# Recognizing a charged helical face on tubulin-specific chaperone A

This site on tubulin-specific chaperone A, from Saccharomycetales, posed a problem of mixed chemistry. Its helices displayed nonpolar side chains among lysines, arginines and glutamates, so a partner had to cover hydrocarbon without leaving charges buried and unpaired.

Target sequence: MAPSKLDIKVKALQRLLREKTYYAKELDKQQKHLDSMKAGEGDEYEIKKQSELVAESKRMIPELEKKIETHKMELRKILDEYKGDENTELARRLI

Starting minibinder, 92 residues: SLASELFDLGDDLFDNEDEEITEEQVKEYEKLYKELEKKMKKKGLKLSEIDFSKISGKDGSEEFRKQIRLFLTENYELIMLVEMEEAEEENQ

Every structure and binding effect described here came from computation rather than experiment.

The binder began with its third helix along the site. R69 paired with target E19 and E77 with target K9, while T73 and Y76 lay between them. M80, L81, M84 and A87 covered the target's N-terminal region, and F7 and D11 reached target R15 from helix 1.

Each design modified the baseline, the best design up to that point. Residues belong to the binder unless assigned to the target.

## 1. L81E

L81E left predicted binding essentially unchanged. The helix 3 leucine had rested against target I8, which glutamate only grazed, suggesting that this nonpolar contact was dispensable. The starting design remained the baseline.

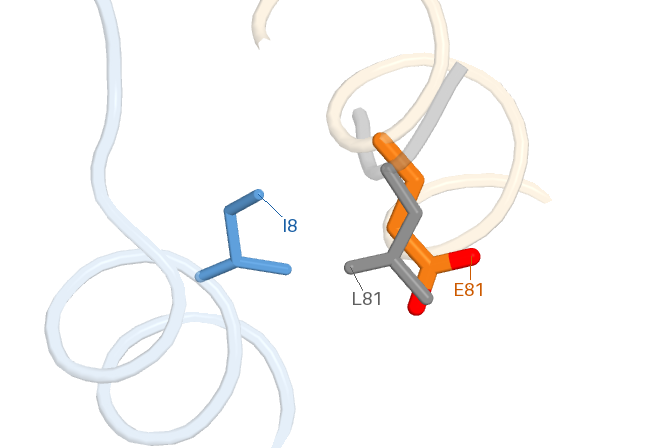
L81E beside target I8, with the old side chain gray, the new one orange and target residues blue. Throughout, dashed lines are the polar contacts of just the one model drawn; a bond that most other predictions lack is treated as absent in the text.

## 2. T73N and E74Q

With T73N and E74Q, the design scored below the baseline and was dropped. Threonine had fitted against target R15 and L16; the more polar asparagine hydrogen-bonded to target E19 instead. Q74 lost a marginal contact with target K67. The hydrogen bond may not have repaid the lost packing, but neither change was isolated.

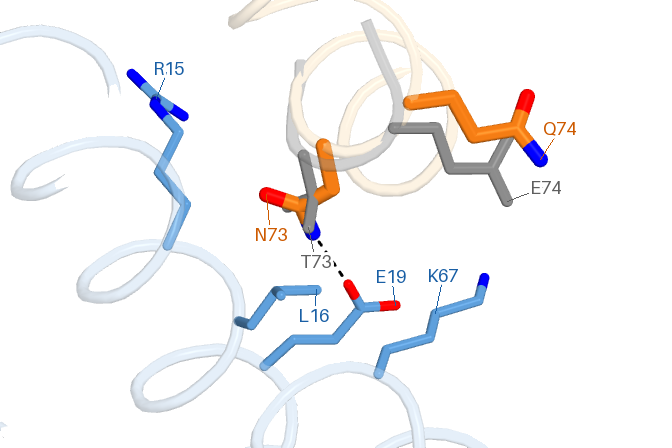
T73N and E74Q with target R15, L16, E19 and K67.

## 3. F14H and Y76S

Predicted binding was reduced by F14H and Y76S, and neither was kept. H14 gained contact with target Y22, but serine was too short to replace a ring spanning target I8, K11, A12 and R15. M80 also gained target K11, while L81 left target I8. The missing ring was the likeliest cost.

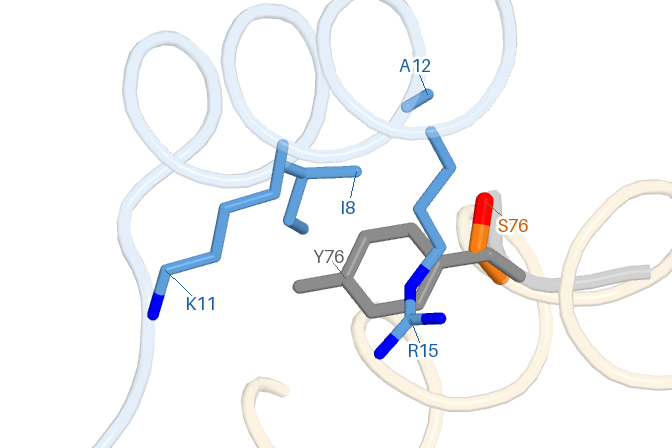
Y76S with target I8, K11, A12 and R15.

## 4. T73P and Y76F

T73P with Y76F was far less likely to bind, by the model, and was discarded. No reliable placement emerged to compare with the old packing around target R15. Phenylalanine removed only a hydroxyl, whereas proline, lacking a backbone NH, could have distorted helix 3.

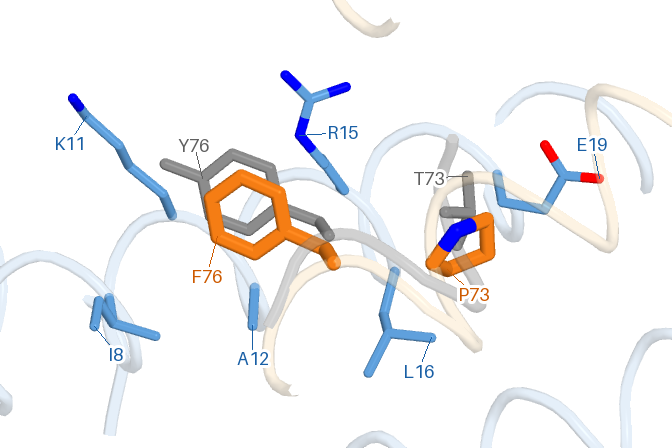
T73P and Y76F near target I8, A12, R15 and L16.

## 5. T73W and E77I

The combination of T73W and E77I scored far below the baseline, which stood. The bound arrangement was uncertain. Tryptophan may have crowded threonine's place beside target R15 and L16, and isoleucine could supply neither glutamate's salt bridge to target K9 nor its hydrogen bond to target H71.

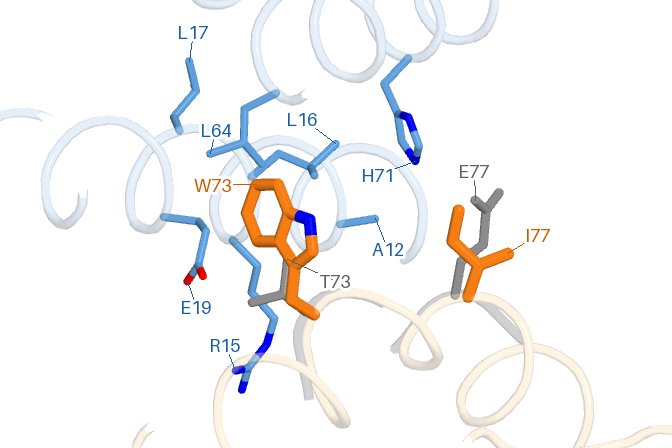
T73W and E77I laid onto the earlier pose, near target R15, L16 and H71.

## 6. E62K

E62K made little difference to predicted binding and was not retained. A faint contact with target Y22 disappeared, while K66 came against target E56. Position 62 seemed peripheral enough to tolerate either charge.

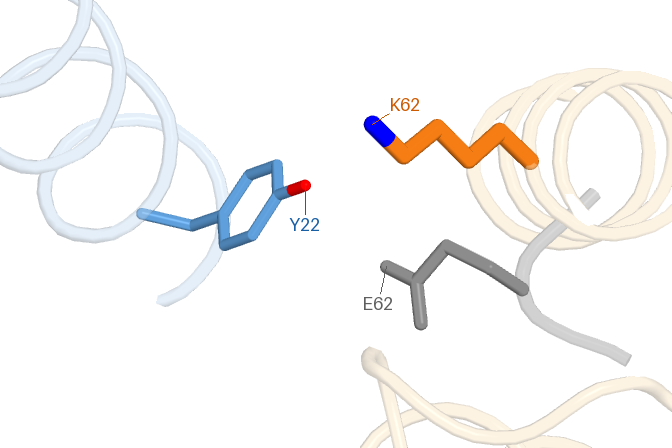
E62K beside target Y22.

## 7. Y29F and L45K

Y29F and L45K improved predicted binding, giving a new baseline. Neither position, in helix 2 and a loop respectively, held a target contact before or after, although F14 now leaned on target R18. An indirect effect on the fold was plausible, but the contacts did not establish a cause.

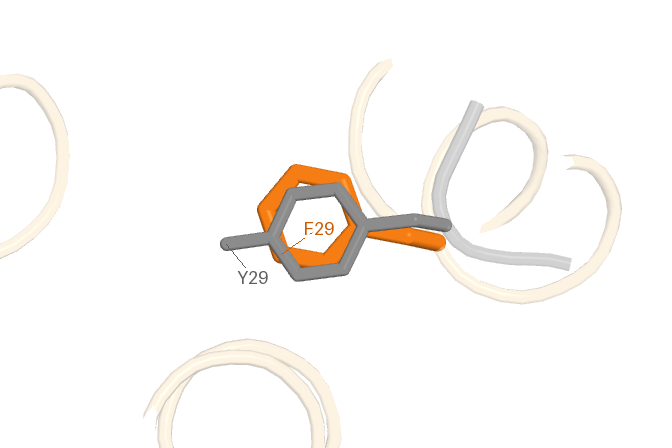
Y29F, with no target residue close enough to draw.

## 8. F14T and E77K

The design carrying F14T and E77K was expected to be a weaker binder and was set aside. Position 14 lost target R18, as did D11, and T73 left target R15. K77 formed a salt bridge with target E74, but gave up the hydrogen bond to target H71 and brought positive charge beside target K9. One repulsion had apparently been traded for another.

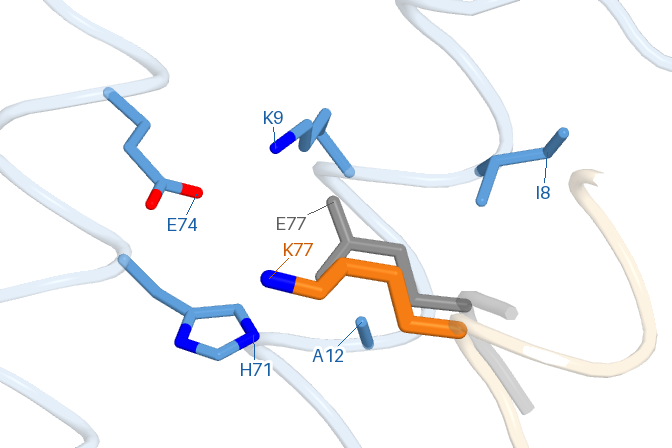
E77K with target K9, H71 and E74.

## 9. E49K

E49K scored about level with the baseline and was not adopted. Neither glutamate nor lysine engaged the target from this loop, so the charge reversal altered no interface pairing.

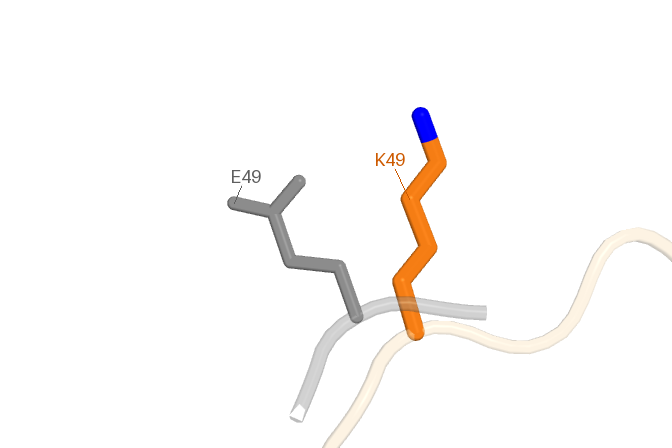
E49K, with no target residue near enough to show.

## 10. L72W and Y76E

Predicted binding was about the same with L72W and Y76E, and the baseline stayed. The binder shifted, however. W72 lay against target R15, while E76 left the tyrosine's site to touch target L16, pair with target K67 and hydrogen-bond to target H71. T73 moved from target R15 and L16 to target M60 and L64, L70 gained target M60, and F14 lost target R18. New contacts apparently balanced those surrendered.

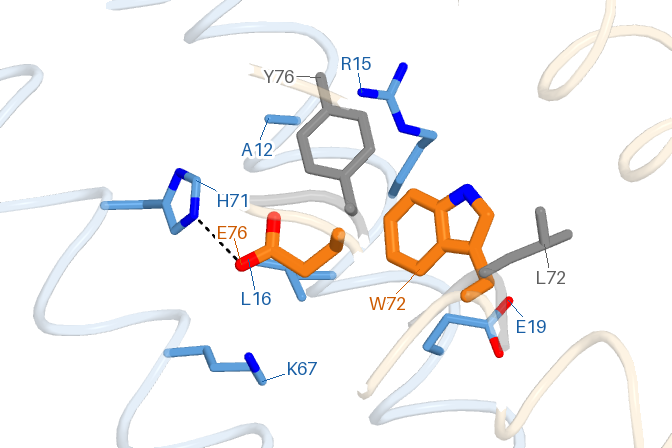
L72W and Y76E near target R15, K67 and H71, with the old binder laid onto the new pose.

## 11. R69E and Y76F

R69E and Y76F sharply reduced predicted binding and were rejected. The binder could not be placed with confidence. Arginine had paired with target E19 and rested on target Y22; glutamate there would face a like charge. That repulsion was a reasonable explanation, though Y76F, shared with design 4, could not be cleared.

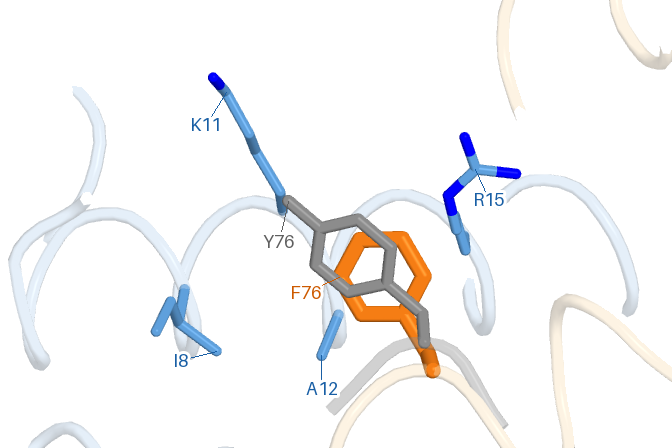
Y76F laid onto the earlier pose, with target I8, K11, A12 and R15.

## 12. Y76A and E77A

By the model, Y76A with E77A was much less likely to bind, so the baseline held. No dependable complex was obtained. Two methyl groups presumably could not replace both the aromatic packing and the polar links to target K9 and H71.

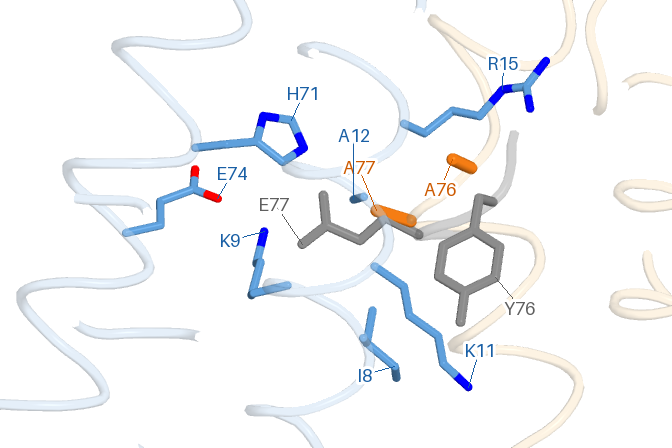
Y76A and E77A near target I8, K9, R15 and H71.

## 13. K66N

With K66N, predicted binding hardly moved, and lysine was retained. A salt bridge from helix 3 to target E56 gave way to a glancing contact with target Y22. Ion pairs exposed to water often contribute little, which may have applied here.

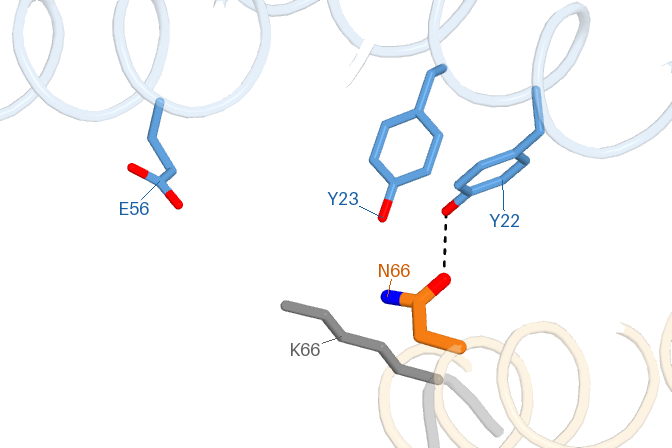
K66N with target Y22, Y23 and E56.

## 14. L72W

L72W alone scored far below the baseline and was discarded. Tryptophan met target R15 more fully than leucine had, but F7 and T73 lost that arginine and F14 lost target R18. The bulky ring seemed to displace its neighbors. Comparison with design 10 indicated that Y76E had compensated, perhaps by supporting the shifted pose.

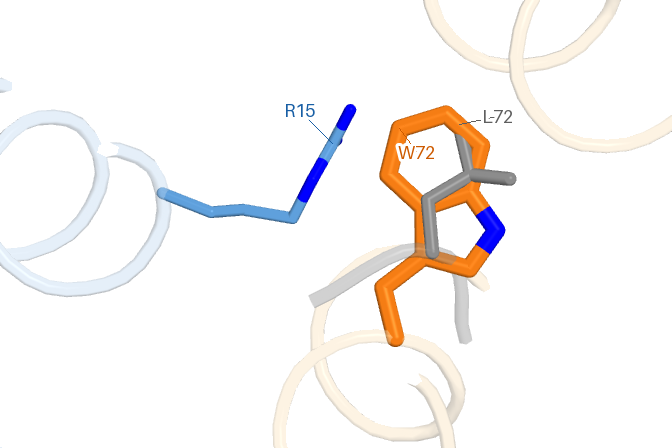
L72W beside target R15.

## 15. F7I and E77R

F7I and E77R were expected to give a much weaker binder and were not carried forward. Isoleucine scarcely reached target R15, where phenylalanine had packed. Arginine exchanged the bonds to target K9 and H71 for a likely repulsion from that lysine, echoing design 8. T73 also lost target R15, and M84 lost target S4.

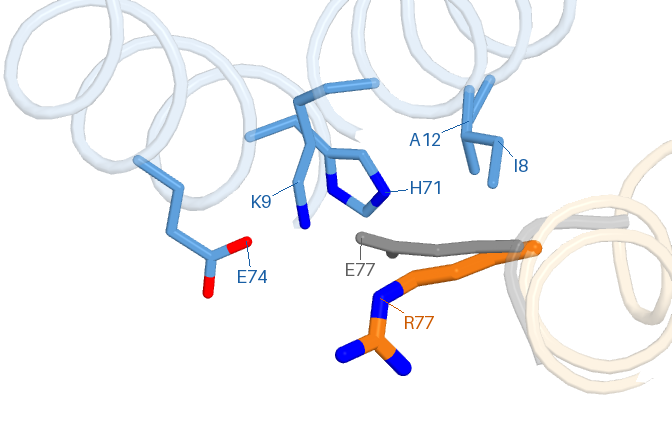
E77R with target K9, H71 and E74.

## 16. L72K and E77Q

Predicted binding fell steeply with L72K and E77Q, leaving the baseline in place. Lysine put positive charge beside target R15, which leucine had merely brushed. Glutamine hydrogen-bonded to target K9 and H71 but could not preserve the salt bridge. The binder shifted, detaching F7 from target R15, and D11 and F14 from target R18. Either change could have contributed.

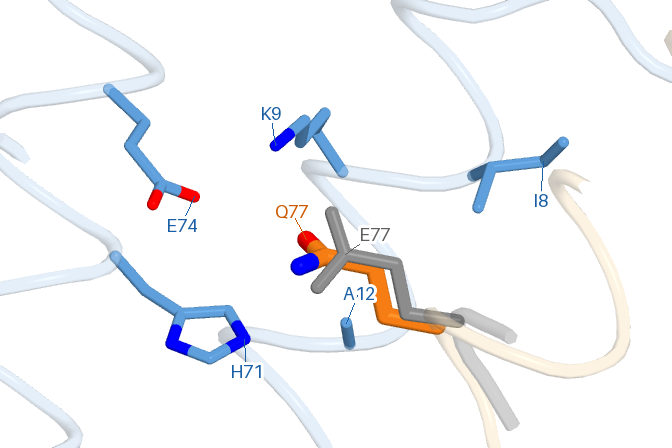
E77Q with target K9, H71 and E74.

## 17. N75D

N75D scored above the baseline and replaced it. This helix 3 position made no stable target contact in either form. Nearby, the L72 backbone gained a hydrogen bond to target R15 as T73 lost its packing there. Added negative charge may have suited this basic stretch of the target at a distance.

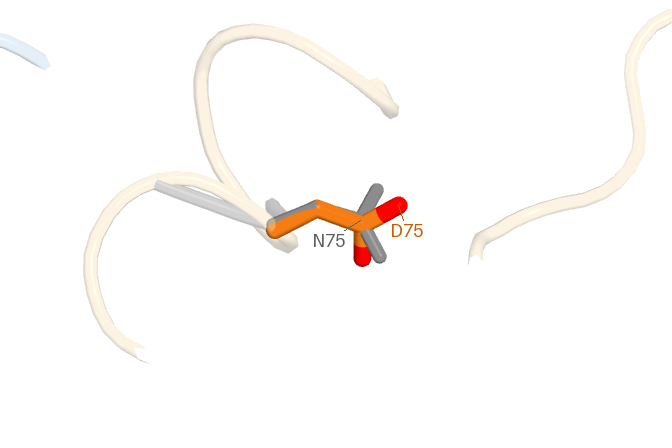
N75D, with no target residue close enough to draw.

## 18. G10A and E49K

Together, G10A and E49K improved predicted binding, and both were kept. Neither position engaged the target before or after. L70 gained target M60, and L72 exchanged its hydrogen bond to target R15 for packing. Meanwhile T73 left target L16, E77 left target I8, and E17 approached the like-charged target E26.

These mixed shifts offered no clear explanation. Alanine may have steadied helix 1 better than glycine. E49K alone had been neutral, but on an earlier baseline, so credit remained uncertain.

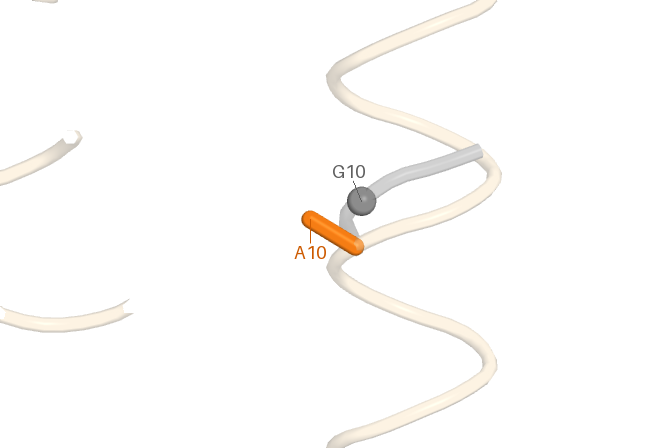
G10A, with no target residue near enough to show.

## What the target wants from a binder

Design 18 was the best overall. Carrying G10A, Y29F, L45K, E49K and N75D, it scored far above the start and had a confidently predicted interface.

Final sequence: SLASELFDLADDLFDNEDEEITEEQVKEFEKLYKELEKKMKKKGKKLSKIDFSKISGKDGSEEFRKQIRLFLTEDYELIMLVEMEEAEEENQ

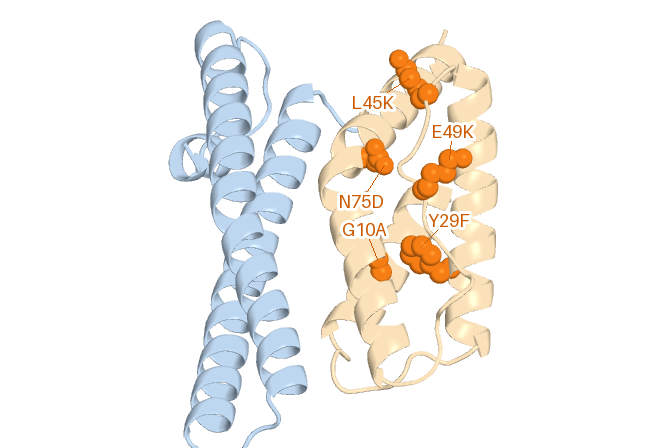
The final complex, with the target pale blue, the binder pale orange and side chains differing from the start as orange spheres.

The predictions favored a helix matching the site's alternating chemistry: a cation at 69 for target E19, moderately sized leucine and threonine at 72 and 73, tyrosine at 76 across target K11, A12 and R15, and a carboxylate at 77 for target K9 and H71. Most of these preferences were inferred from paired changes, and glutamate at 76 was tolerated alongside W72 in a shifted pose. D11 paired with target R15, and M80 and M84 covered target P3 and I8, although none of the three was varied.

The predictions disfavored designs with positive charge at 72 or 77, an acid at 69, small residues at 76, asparagine, proline or tryptophan at 73, or tryptophan alone at 72. Positions 62, 66 and 81 tolerated the changes tried. Every retained change lay outside direct contact, so the favored course was to preserve the binding face and refine the scaffold around it.